Engineer: The binder covers a helix, neighbouring strands and a tryptophan-bearing loop on its target, the GmrSD restriction endonucleases N-terminal domain-containing protein from Ferrimonas marina.

The target sequence is: MEYRLPQPIDAGKTHETSLQFLHENLINHLKQDGDKGRYDECPGKRYACGFPLPEFQRQAVWAPDQQQRFLHSVCVGIDIGTFNIHASEWDDNGPVRFSGWLIDGQQRLTGLEMFWTNQMPLHGLYWDDLNRTERHRFLRTKFAHRESALWDEGKIRELYNLLAFGGTPHQANERA

The starting 74-residue minibinder is: SSLSDLMSDKFEKAALKFASKHGTDEERDEVQRYIDEFKEEAASNSDSSQSRERLYFIKYNLHHLLKRILYRAQ

Structure prediction before any mutation:
Amino acid sequence: MEYRLPQPIDAGKTHETSLQFLHENLINHLKQDGDKGRYDECPGKRYACGFPLPEFQRQAVWAPDQQQRFLHSVCVGIDIGTFNIHASEWDDNGPVRFSGWLIDGQQRLTGLEMFWTNQMPLHGLYWDDLNRTERHRFLRTKFAHRESALWDEGKIRELYNLLAFGGTPHQANERA
Amino acid sequence: SSLSDLMSDKFEKAALKFASKHGTDEERDEVQRYIDEFKEEAASNSDSSQSRERLYFIKYNLHHLLKRILYRAQ
């Protein structure tokens, strides 16, 4: 019996965590920053909210108004989509390769990091200017993600390309 | 069954072995406490999104504790 449509990609399970998860991950990552030379899951790498960015991801960065529109959407509670990370696993030597890689969502997580680290304001307010109620409400916002357990760079690249280019036309040379 | 996938037997053994080898006694005990907490929450058989989120936070807090141990170890 022949199945003639494309085979499913195991993009992993959905986890409906809140922005609290991302904020905690960023804080934990920043605490480790003073010891960078002793451990680096991805040497010379970029991060977004503490998740390492694979080297094949584009360097393109949202314009400030795009980041503002995303953060506004968080505040008003409309659907902000999902993001994709790779599962984390540990062996005797430390985290297994690919652990915690950010597969999709770089721009949204970068915007959140910039706001949480007071690099840009939202509606004229920096993160540290917010009162406790405002911070709590922001952090309770759901931002679901999928966690893939692919354990293969080629499959991770394939998933990245599908997520990055599947909804918007791009030139072929923009693919990773 | 999907809840148990967050904390495999392999991961549990590796975490405890790593913490025993490189961690302080306090850190080793903390790793064990996270593992116990995970198992207790998973054994409740709650399929609520709230229970799934708690299991997820436990797993990632454990991951960050292990990373702190790794950074401090030479």

Analyst: Every structure and binding effect we discuss is computed, not measured.

Engineer: Does serine in place of Leu66 make the binder stick better?

Analyst: No, predicted binding is worse. Leu66, in the binder's third helix, rests against target Trp90. Serine yields no reliable pose, possibly because a small polar side chain covers that ring poorly.

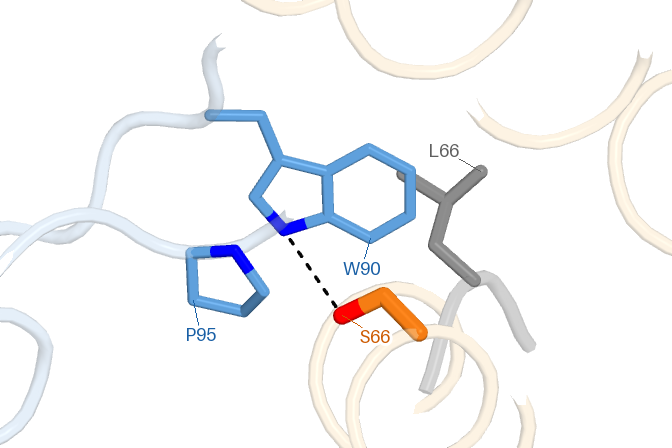
Serine (orange) in place of Leu66 (gray), with target Trp90 and Pro95 (blue). In every panel, a dashed line is a polar contact in that particular model; the text goes by what most predictions agree on, which may be fewer bonds.

Engineer: Say whether asparagine in place of His64 raises binding.

Analyst: It doesn't; predicted binding is flat. His64, also in the third helix, hydrogen-bonds to target Asn25 and touches target Asn28. Asparagine keeps only the latter contact, so the bond looks dispensable.

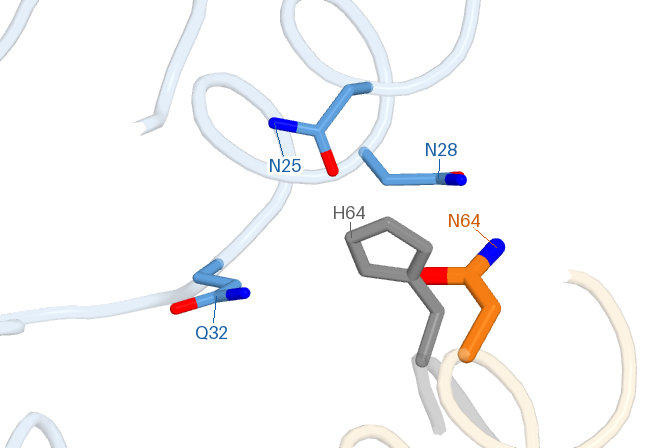
Asparagine in place of His64, with target Asn25 and Asn28.

Engineer: Is threonine in place of His64 likely to be harmful?

Analyst: Yes, it is predicted to hurt, and no dependable pose emerges. Since asparagine is tolerated, threonine's branching near the backbone may suit this helical position poorly.

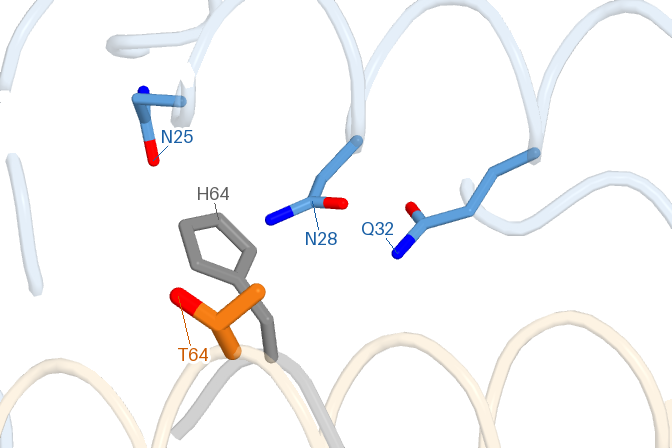
Threonine in place of His64, with target Asn25 and Asn28.

Engineer: Do tryptophans in place of Leu66 and Ala73 improve binding?

Analyst: No, predicted binding is far worse, with no trustworthy pose. Leu66 meets target Trp90, whereas Ala73, near the helix end, has no stable contact. Crowding at position 66 is plausible, but neither mutation is isolated.

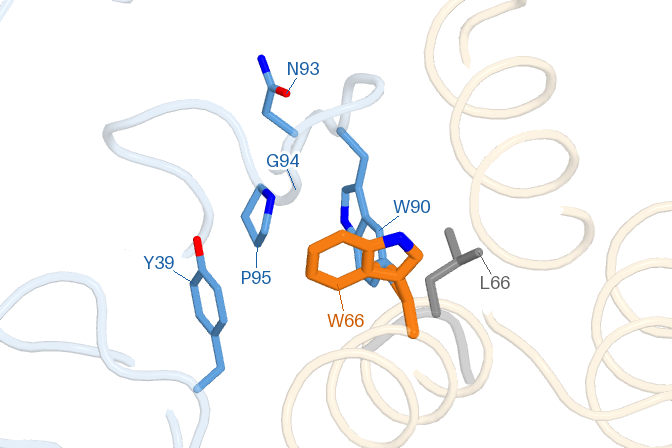
Tryptophan in place of Leu66, with target Tyr39, Trp90 and Pro95.

Engineer: Say whether tyrosine in place of Phe18 raises binding.

Analyst: It doesn't; computed binding is level. Either ring reaches from the first helix to target Trp90, so the hydroxyl seems to add little, despite new contacts elsewhere with target Glu89 and Pro95.

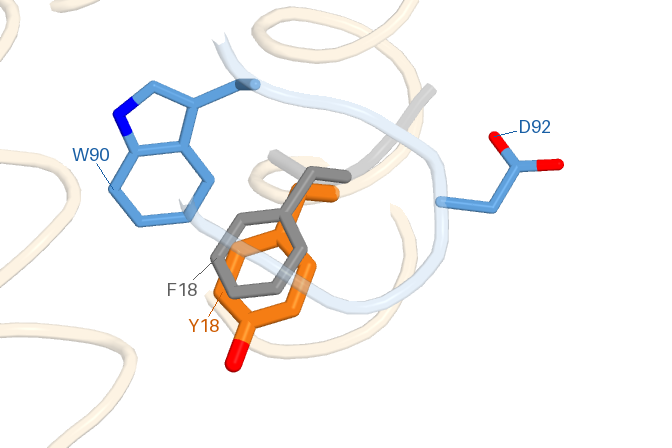
Tyrosine in place of Phe18, with target Trp90 and Asp92.

Engineer: Is valine in place of Lys10 likely to hurt?

Analyst: No, the prediction is neutral. This first-helix lysine only grazes target Glu89, and valine makes no lasting contact, so there is probably little to lose.

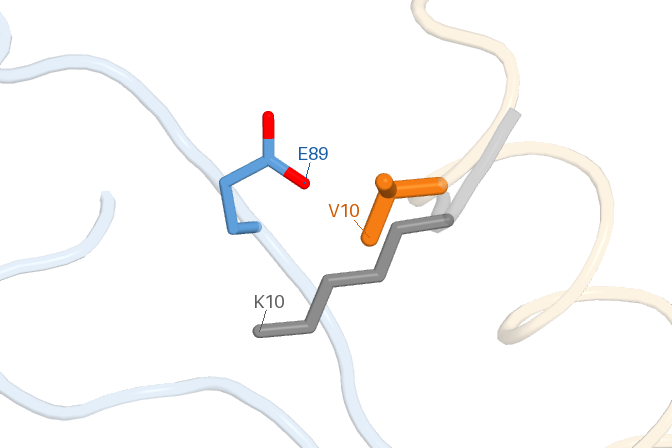
Valine in place of Lys10, with target Glu89.

Engineer: Does arginine in place of Leu6 strengthen binding?

Analyst: No, modelled binding stays roughly where it is. This loop position loses its contact with target His15, while other contacts come and go with no evident net effect.

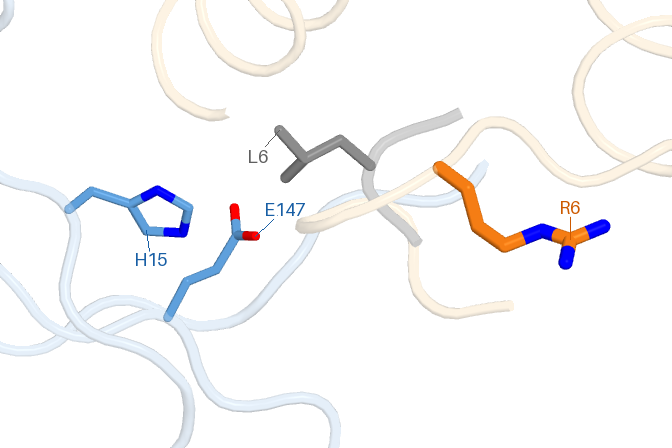
Arginine in place of Leu6, with target His15 and Glu147.

Engineer: Say whether arginine in place of Lys10, with aspartate in place of Tyr60, raises binding.

Analyst: It doesn't; predicted binding falls sharply, leaving no reliable pose. Tyr60, in the third helix, lies against target Phe21 and hydrogen-bonds to target Glu147. Aspartate could lose that packing and repel the glutamate, though the arginine cannot be cleared of blame.

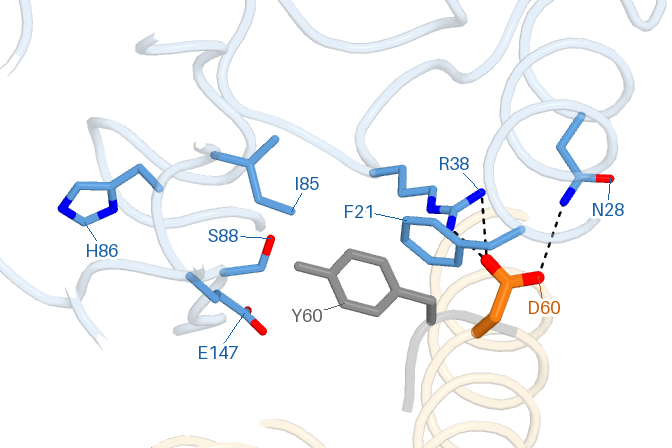
Aspartate in place of Tyr60, with target Phe21 and Glu147.

Engineer: Is histidine in place of Ser8 likely to be harmful?

Analyst: No, it is expected to be neutral. Either residue hydrogen-bonds from the binder's opening loop to target Glu89.

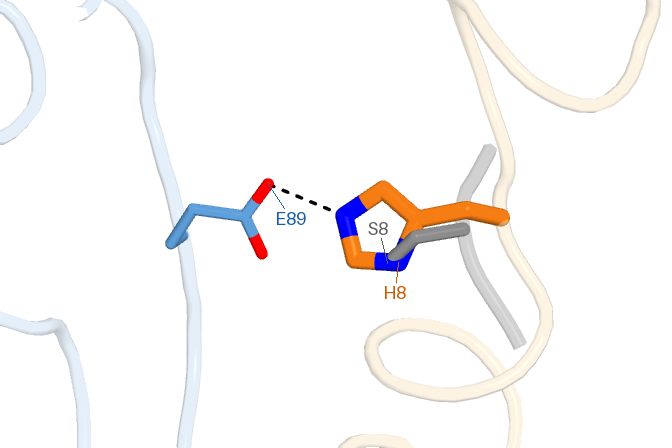
Histidine in place of Ser8, with target Glu89.

Engineer: Does arginine in place of Glu53 tighten binding?

Analyst: No, predicted binding hardly moves. Glu53, in the third helix, touches target Thr17, bonds to the backbone of target Ser18 and forms a salt bridge with target Lys142. Arginine merely brushes target Glu16, suggesting those interactions bring little net benefit.

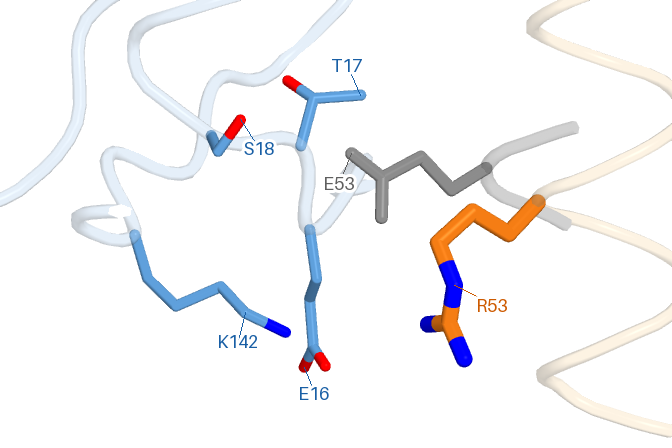
Arginine in place of Glu53, with target Glu16, Thr17, Ser18 and Lys142.

Engineer: Say whether asparagine in place of Ser8, with serine in place of Ala73, raises binding.

Analyst: It doesn't; computed binding is flat. Position 8 loses its bond to target Glu89, and binder Asp5 its salt bridge to target Lys13, so neither seems essential. Position 73 still has no stable partner.

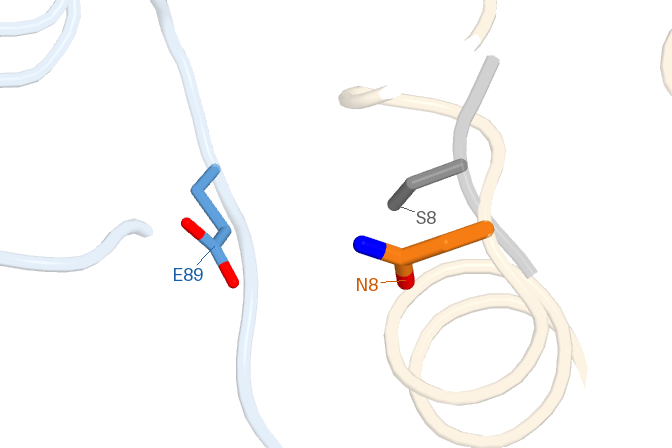
Asparagine in place of Ser8, with target Glu89.

Engineer: Is alanine in place of Ser2, with phenylalanine in place of Tyr56, likely to hurt?

Analyst: No, the pair is predicted to be neutral, leaving the starting design as the running best. Loop position 2 skims target Lys13 either way. In the third helix, Phe56 still meets target His15, Phe21 and His145, but loses tyrosine's contact with target Thr17 and its hydrogen bonds to target His145 and Glu147.

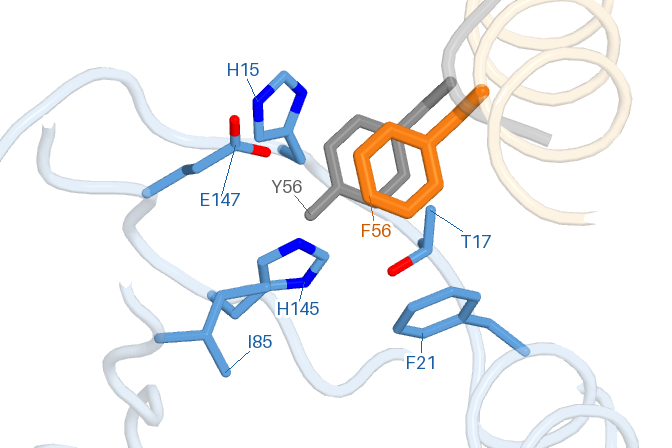
Phenylalanine in place of Tyr56, with target His15, Phe21, His145 and Glu147.

Engineer: Does leucine in place of Tyr56 make the binder stick better?

Analyst: Yes, predicted binding improves greatly, and this design becomes the running best. Of tyrosine's partners, leucine keeps only target His15 and Phe21. Meanwhile binder Asn61 gains a hydrogen bond to target Asn28, and binder His64 reaches target His29. Since the phenylalanine design drops the hydroxyl without benefit, shedding the bulky ring may be what lets the helix settle better.

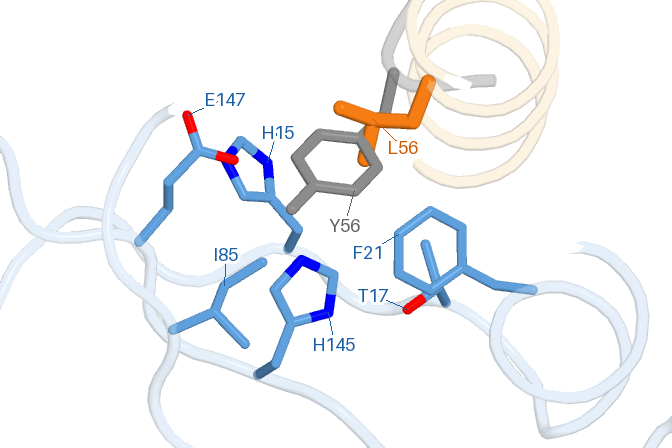
Leucine in place of Tyr56, with target His15, Phe21, His145 and Glu147.

Engineer: Say whether adding leucine in place of His63 and tyrosine in place of Lys67 raises binding.

Analyst: It does in the predictions, and both third-helix mutations join Leu56 in the running best. Beforehand, both positions touch target Trp90, with His63 hydrogen-bonding to it; Lys67 also meets target Gln32 and forms a salt bridge with target Glu41. Now Leu63 lies against target Ser88 and Trp90, and Tyr67 against target Trp90 and Pro95. More hydrophobic cover for that loop may explain the gain, which belongs to the pair.

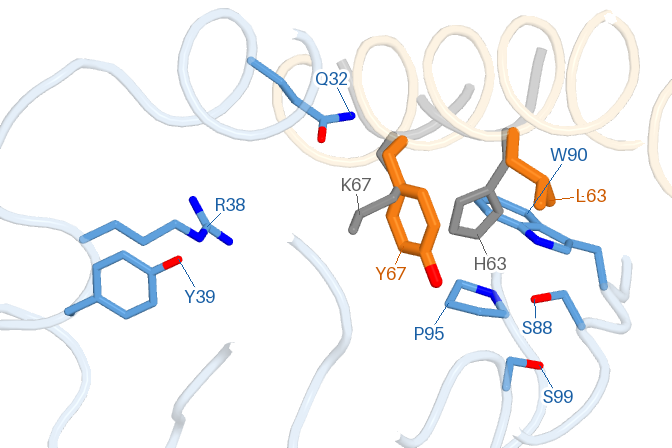
Leucine in place of His63 and tyrosine in place of Lys67, with target Ser88, Trp90 and Pro95.

Engineer: Is tyrosine in place of Ala14 likely to be harmful?

Analyst: Yes, predicted binding drops below the running best. Ala14, in the first helix, sits against target Trp90 and Asp91. Tyrosine also reaches target Asp92, but the binder shifts, gaining some contacts while losing others, including binder His22's bond to that aspartate's backbone. The ring is probably too large for the original fit.

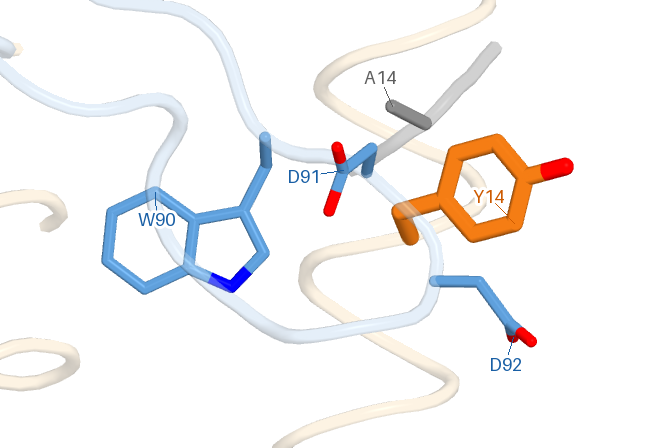
Tyrosine in place of Ala14, with target Trp90, Asp91 and Asp92.

Engineer: Does isoleucine in place of Leu63 improve binding?

Analyst: Yes, modelled binding improves, making this the running best. Isoleucine only grazes target Ser88 and Trp90, where leucine sits snugly, so local contacts don't explain the gain. Elsewhere, binder Lys21 now meets target Asp92, and binder Arg68 meets target Gln32.

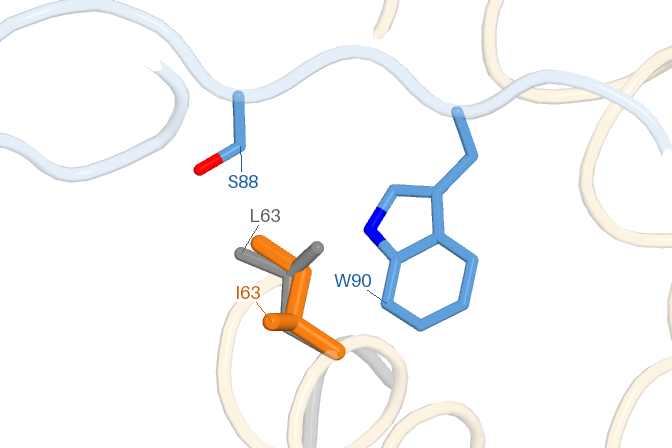
Isoleucine in place of Leu63, with target Ser88 and Trp90.

Engineer: Which design is best overall?

Analyst: The one carrying Leu56, Ile63 and Tyr67. It is predicted to bind far better than the start, with a confidently modelled interface.

Its sequence is: SSLSDLMSDKFEKAALKFASKHGTDEERDEVQRYIDEFKEEAASNSDSSQSRERLLFIKYNLIHLLYRILYRAQ

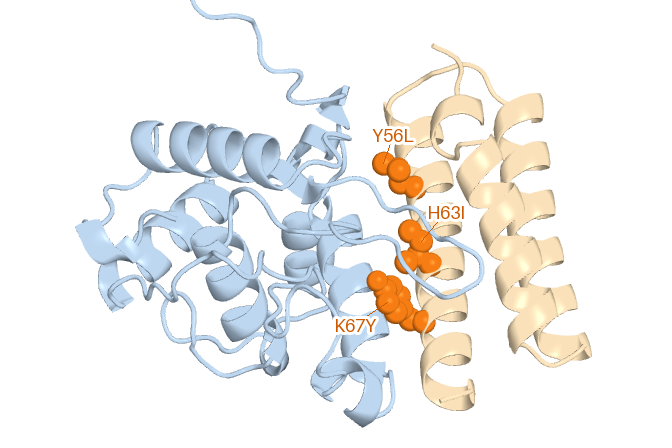
The final complex, with the target pale blue, the binder pale orange and the mutated side chains as orange spheres.

Engineer: What does this target want from a binder?

Analyst: The predictions favor hydrophobic packing around two target rings, Trp90 and Phe21. The binder surrounds the tryptophan with Phe11, a small Ala14, an aromatic residue at 18, Leu66 and Leu70, and does best with Ile63 and Tyr67 alongside. It meets the phenylalanine with Phe57, Tyr60 and, at 56, leucine in preference to a ring. Histidine or asparagine at binder position 64 suits the polar surface at target Asn28, while several polar contacts from the opening loop and Glu53 appear expendable.

The predictions disfavor serine at 66, threonine at 64 and tyrosine at 14. They strongly disfavor two combinations: tryptophans at 66 and 73, and aspartate at 60 with arginine at 10.